Target, the transcription antitermination protein NusB from Ferrovum: MKSARRLAREGVVQGLYSWQMTGDTMAHISQHILSQNHMARADMPLMKSYLQGIHDAIEELNVFVAPYLDRDLDSVSPIEKSILWLAAYELRHSLDTPFRVIINEAVEIAKSFGATDGHKYINGVIDKMALDVRPKEVKLIKG

Starting design, a 74-residue minibinder: QEEKIKELFESYHDELEIFFKYLKKRLKKGKITYKEFREILKEYLYQMFKSNGVKVSEKRFNELFEKVLNHFEQ

The site on NusB combines helix residues, including Arg5, Arg9, Arg100, Val101 and Ile141, with loop residues such as Ser3, Asp96 and Pro98. It offers several positive charges, an acidic side chain at Asp96 and some nonpolar surface. The binder's first helix makes most of the contacts, and its second helix adds a few. All structures and binding effects here are computed predictions, not measurements. Each variant is built on the running best, initially the starting design, and compared with it.

Problem: What does Tyr12Asp, in the binder's first helix, do?

Solution: It ranks far worse. Tyr12 packs against target Arg5 and Asp96 and hydrogen-bonds to both, whereas the variant cannot be placed reliably. A short carboxylate may lose that packing and repel Asp96.

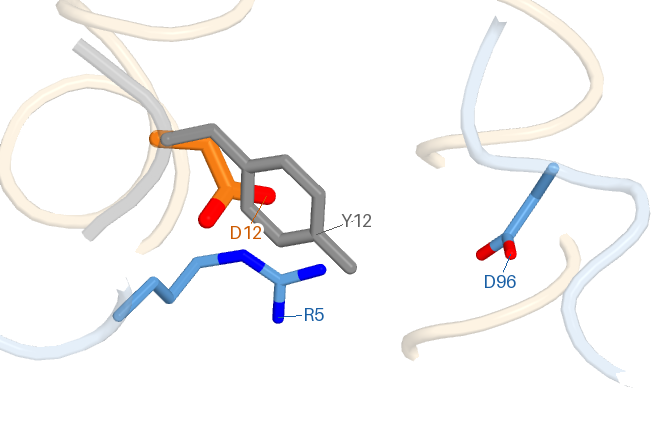
Tyr12Asp beside target Arg5 and Asp96, with the old side chain gray, the new one orange and target residues blue. In every panel, a dashed line is a polar contact in that particular model; the text follows the consensus of the predictions, so the two can differ.

Problem: How does Tyr12Lys fare?

Solution: Predicted binding is essentially unchanged. Lysine still lies against target Arg5 and forms a salt bridge with target Asp96, which also gains a hydrogen bond from binder Asn52. These gains plausibly offset losing tyrosine's hydrogen bonds and placing a positive charge near Arg5. Tyr12 stays.

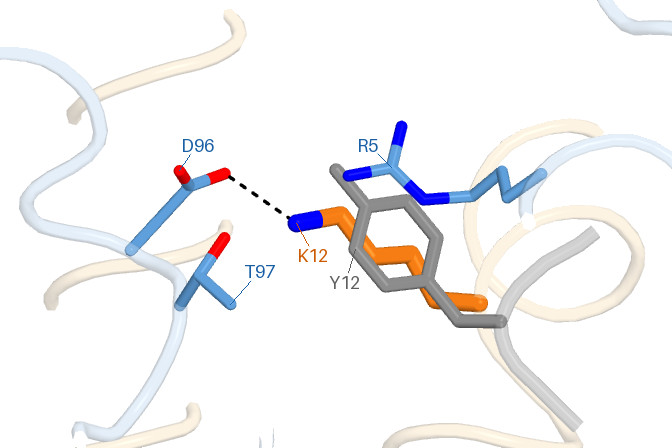
Tyr12Lys with target Arg5, Asp96 and Thr97.

Problem: What follows from combining Asp14Ser and Arg26Trp in the first helix?

Solution: The pair is predicted to be strongly deleterious. Asp14 originally hydrogen-bonds to the target backbone at Ser3, and Arg26 does so at Ile141 and Lys142. No dependable binding arrangement emerges for the variant, and the effects of the two mutations cannot be separated here.

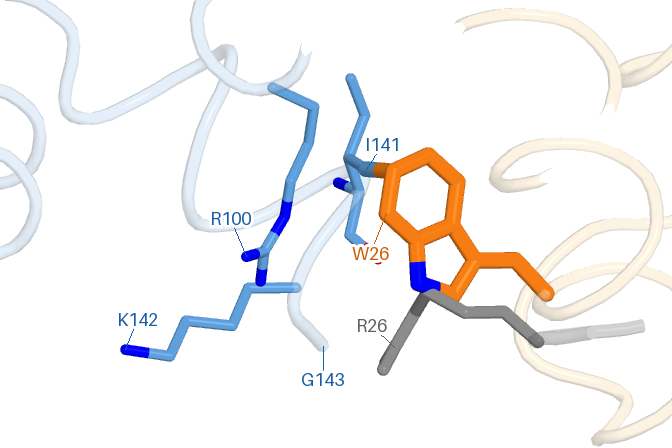
Arg26Trp with target Arg100, Ile141, Lys142 and Gly143.

Problem: Phe19Tyr adds a hydroxyl to a ring in the first helix. Does it matter?

Solution: Predicted binding is improved, and this variant becomes the running best. The ring stays on target Pro98 and exchanges Ile141 for Val101. Binder Ser11 and Asp14 gain hydrogen bonds to target Ser3, while some contacts lapse, including the bond from Tyr12 to target Asp96. The hydroxyl has no evident partner, so the benefit may come from a shift in how the helix sits.

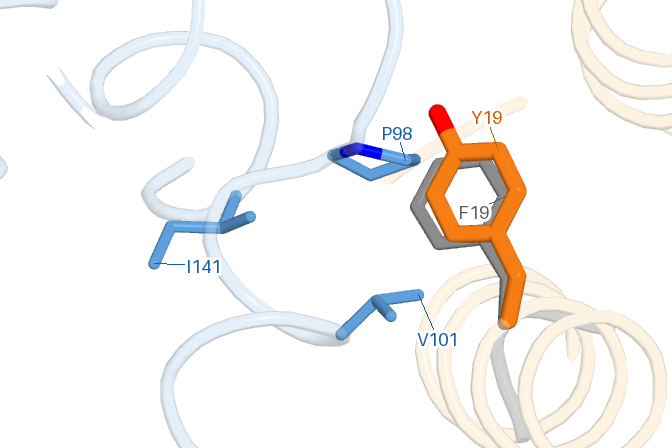
Phe19Tyr with target Pro98, Val101 and Ile141.

Problem: What does Ser51Tyr do in the second helix?

Solution: It is predicted to weaken binding. In the running best, Ser51 hydrogen-bonds to target Asp96, while tyrosine only rests against it. That exchange seems unfavorable in this particular sequence.

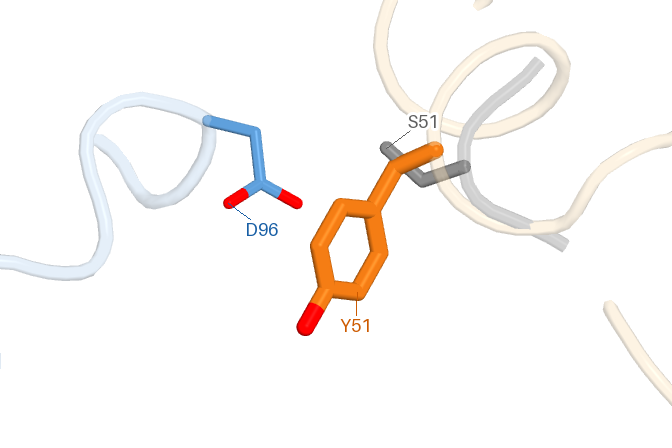
Ser51Tyr with target Asp96.

Problem: How does Arg26Trp perform alone?

Solution: It ranks worse. Tryptophan packs against target Arg100 and Ile141 but loses arginine's hydrogen bond to the Ile141 backbone, and binder Tyr22 loses contact with Ile141. A long, flexible donor probably suits this stretch of backbone better than a rigid ring.

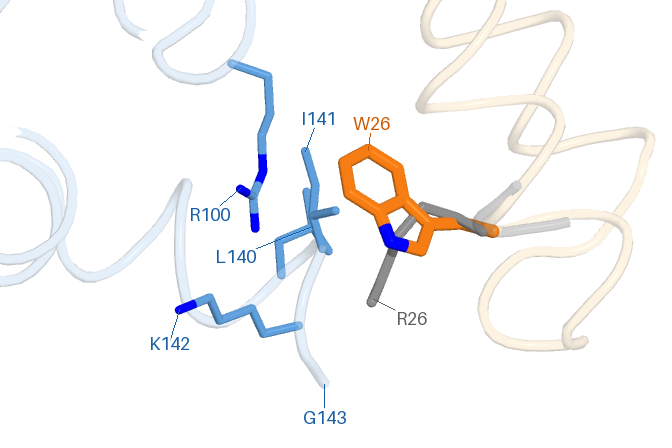
Arg26Trp with target Arg100 and Leu140 through Gly143.

Problem: What happens when Tyr44Ala removes a ring from the second helix?

Solution: The mutation is predicted to be beneficial and joins Phe19Tyr in the running best. Tyr44 leans on target Pro98, which alanine hardly reaches. Binder Tyr12 regains its packing and hydrogen bond with target Asp96, while hydrogen bonds to target Ser3 are lost. Less bulk may let the binder settle toward the Asp96 loop.

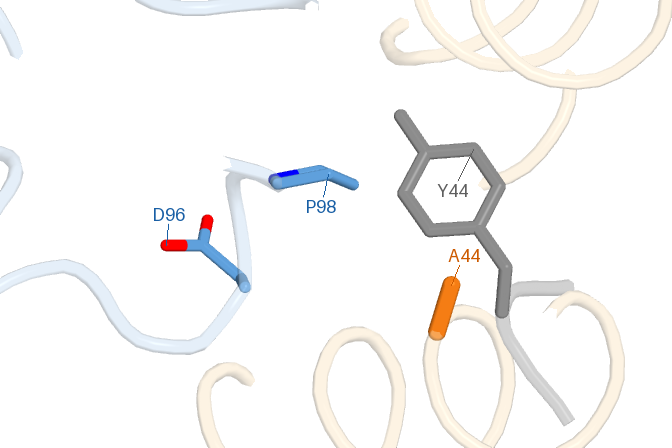
Tyr44Ala with target Asp96 and Pro98.

Problem: What comes of Ala44Gln with Met48Ile, both in the second helix?

Solution: The pair is predicted to be neutral and is not kept. Glutamine restores contact with target Pro98, while either side chain at position 48 only grazes target Asp96. Added contact evidently need not improve a design.

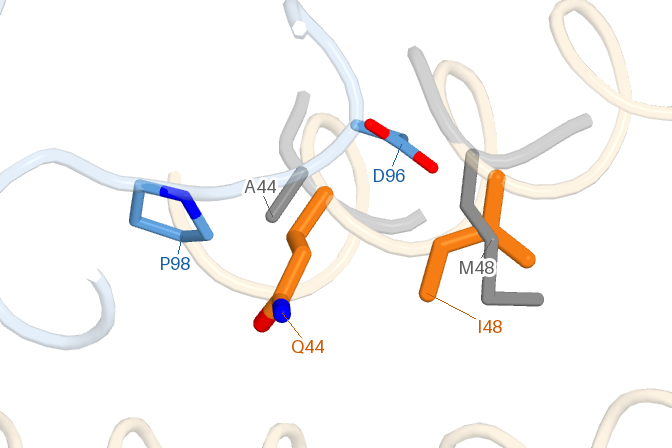
Ala44Gln and Met48Ile with target Asp96 and Pro98.

Problem: How does the first-helix mutation Glu15Tyr rank?

Solution: It ranks far worse. Glu15 forms salt bridges with target Arg5 and Arg9. Tyrosine packs against both, as well as target Thr97 and Val101, and hydrogen-bonds to Arg9, but it carries no charge. Binder Tyr12 also loses its hydrogen bond to Arg5. Charge pairing appears to matter more here than broader packing.

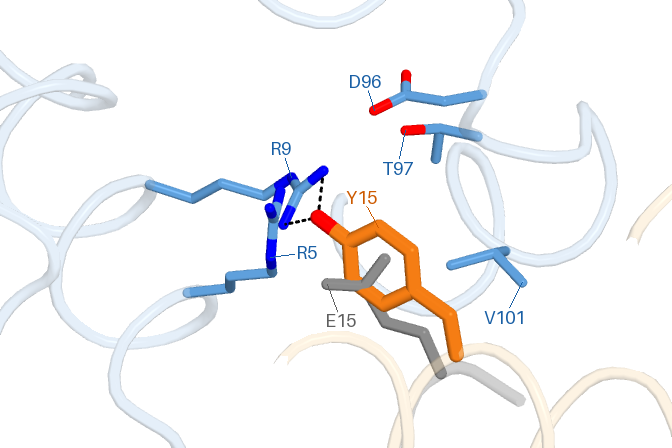
Glu15Tyr with target Arg5, Arg9, Thr97 and Val101.

Problem: What is the effect of Tyr19Met together with Met48Gln?

Solution: Predicted binding is greatly reduced. In the running best, Tyr19 touches target Pro98, Arg100, Val101 and Ile141, and methionine keeps only Pro98 and Val101. Gln48 makes no lasting contact with the target. Losing the broad ring is a likely cause, although neither mutation is isolated.

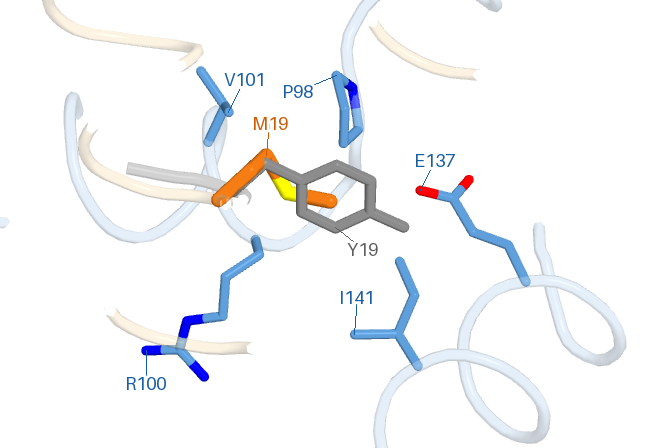
Tyr19Met with target Pro98, Arg100, Val101 and Ile141.

Problem: What about Tyr19Arg?

Solution: It is predicted to be strongly deleterious. The variant has no trustworthy placement, so its contacts are unknown. Presumably a positive side chain is ill suited to the largely nonpolar patch that tyrosine covers, especially beside target Arg100.

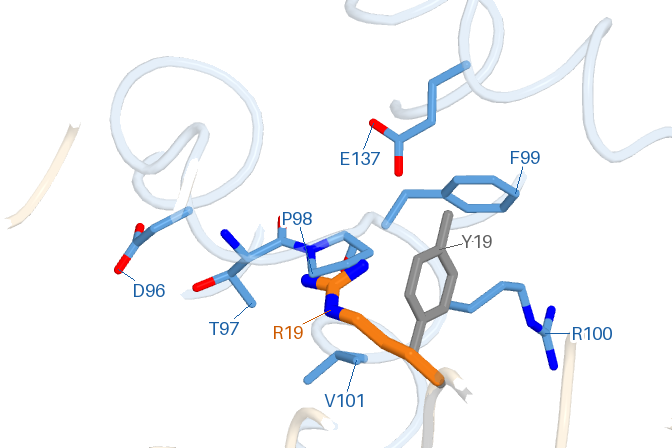
Tyr19Arg laid onto the earlier design's pose, with target Asp96 through Val101 and Glu137.

Problem: How do Tyr12Gln and Ser51Gly fare together?

Solution: They are predicted to weaken binding greatly. Gln12 still touches target Arg5 but lacks tyrosine's hydrogen bonds and its contact with target Asp96. Gly51 scarcely reaches Asp96, against which serine packs in the running best. Both mutations withdraw support from the same residue, and either could contribute.

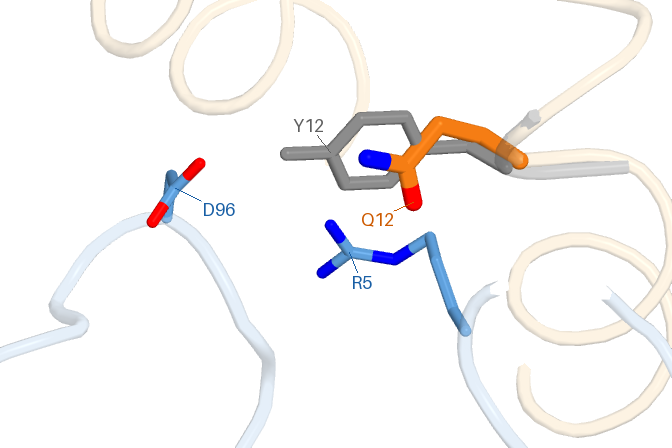
Tyr12Gln with target Arg5 and Asp96.

Problem: What results from pairing Tyr12Lys with Tyr19Met?

Solution: The variant ranks far worse. Lys12 again trades tyrosine's hydrogen bonds for a salt bridge with target Asp96, while Met19 and binder Leu23 lose contact with target Ile141. Since Tyr12Lys alone is predicted to be neutral in the starting design, suspicion falls on Tyr19Met.

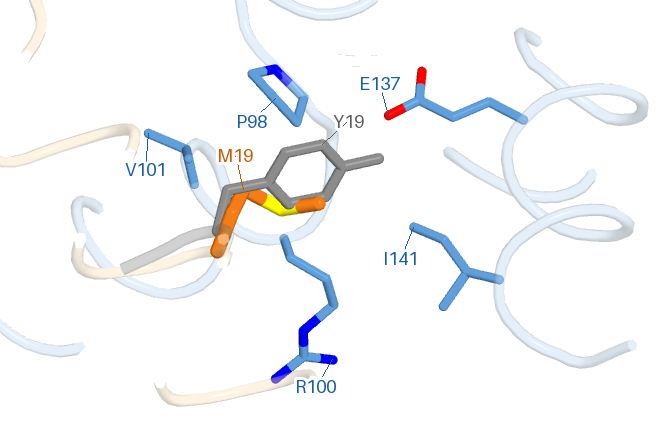
Tyr19Met with target Pro98, Arg100, Val101 and Ile141.

Problem: Does Asn52His, in the second helix, make a difference?

Solution: Predicted binding is about the same, and Asn52 stays. Both side chains only brush target Asp96, which suggests a peripheral position.

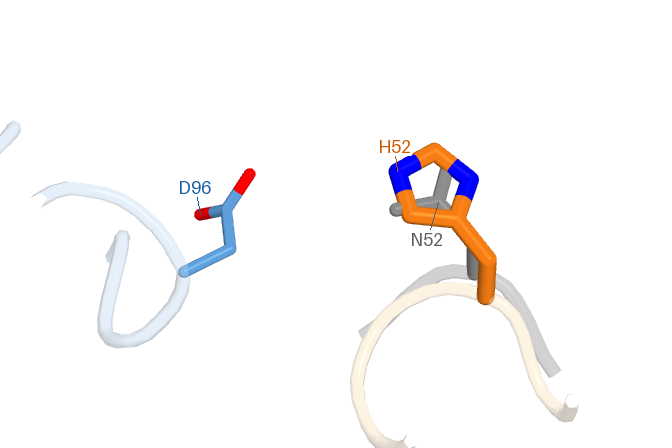
Asn52His with target Asp96.

Problem: What does Ala44Glu do?

Solution: Predicted binding is sharply reduced. Glutamate reaches target Pro98, but binder Tyr12 loses its packing and hydrogen bond with target Asp96. The similarly sized glutamine is tolerated alongside Met48Ile, so the likely trouble is negative charge near Asp96.

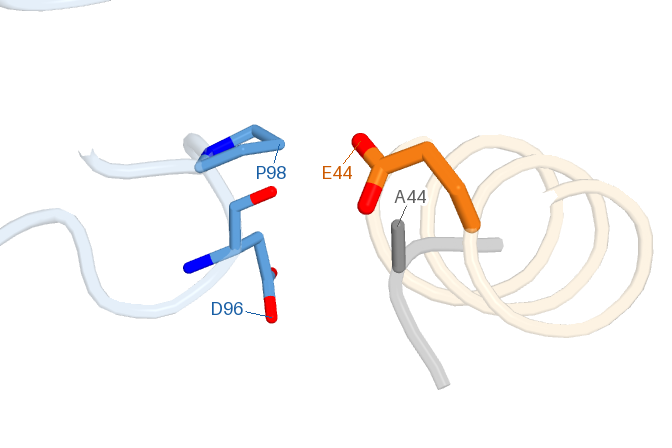
Ala44Glu with target Asp96 and Pro98.

Problem: How do Met48Ile and Ser51Tyr perform together?

Solution: They are predicted to strengthen binding, and both enter the running best. Local contacts hardly change: position 48 still grazes target Asp96, and Tyr51 packs against it in place of serine. Farther away, binder Tyr22 gains hydrogen bonds to target Arg100 and the Gly143 backbone, and binder Glu36 forms a salt bridge with target Lys142, although Tyr19 and Arg26 no longer pack against target Ile141.

Ser51Tyr alone ranks worse when Tyr44 and Met48 are present, so its effect may depend on its neighbors. Neither mutation can take sole credit.

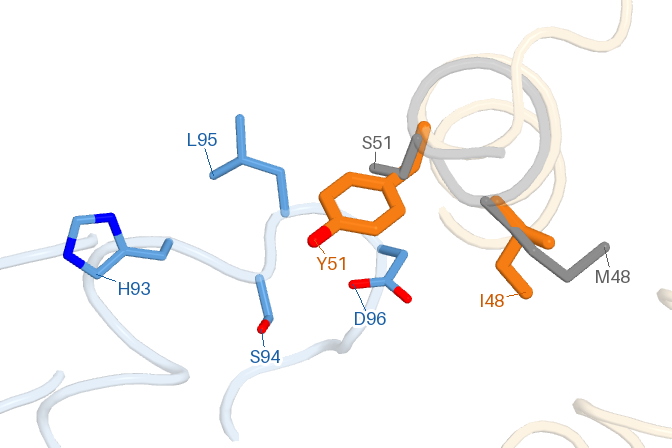
Met48Ile and Ser51Tyr with target His93 through Asp96.

Problem: What is the effect of Ile48Arg?

Solution: It ranks far worse. Unlike isoleucine, arginine forms a salt bridge with target Asp96, but it also approaches the positive target Arg5. Binder Tyr12 loses its packing against Asp96, and Tyr19 and Tyr22 also lose contacts. Repulsion and crowding probably outweigh the new ion pair.

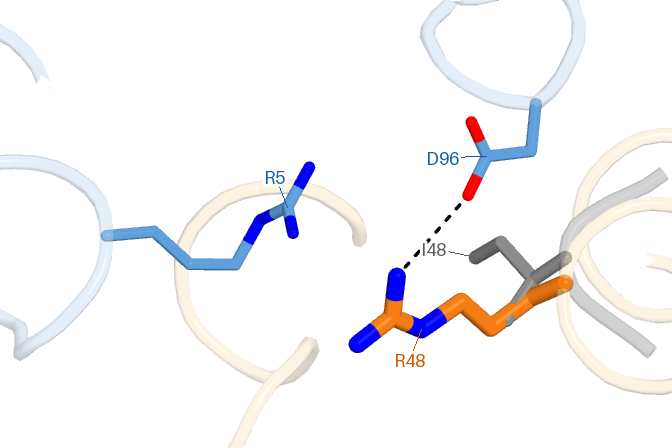
Ile48Arg with target Arg5 and Asp96.

The overall best design carries Phe19Tyr, Tyr44Ala, Met48Ile and Ser51Tyr. It ranks far better than the start, and its interface is predicted with confidence.

Final sequence: QEEKIKELFESYHDELEIYFKYLKKRLKKGKITYKEFREILKEALYQIFKYNGVKVSEKRFNELFEKVLNHFEQ

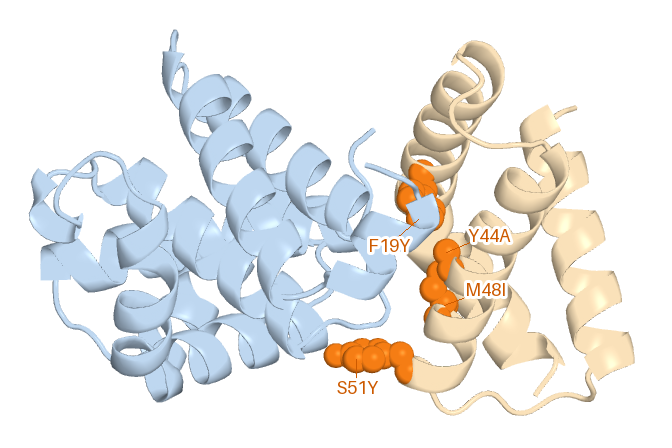
The final complex, with the target pale blue, the binder pale orange and side chains that differ from the start as orange spheres.

The predictions favor a binder whose first helix carries the interface. They call for glutamate at position 15 to pair with target Arg5 and Arg9, and an aromatic ring at 19, preferably tyrosine, over target Pro98, Arg100 and Val101. Position 12 should span target Arg5 and Asp96, as tyrosine or lysine can. Arg26 supplies hydrogen bonds to the target's C-terminal backbone, and Tyr22, though never varied, engages target Arg100, Ile141 and Gly143.

On the second helix, the predictions favor a small residue at 44, with Ile48 and Tyr51 together beside target Asp96. They argue against acidic side chains at 12 or 44, arginine at 19 or 48, tryptophan at 26, and giving up either the charge at 15 or the ring at 19.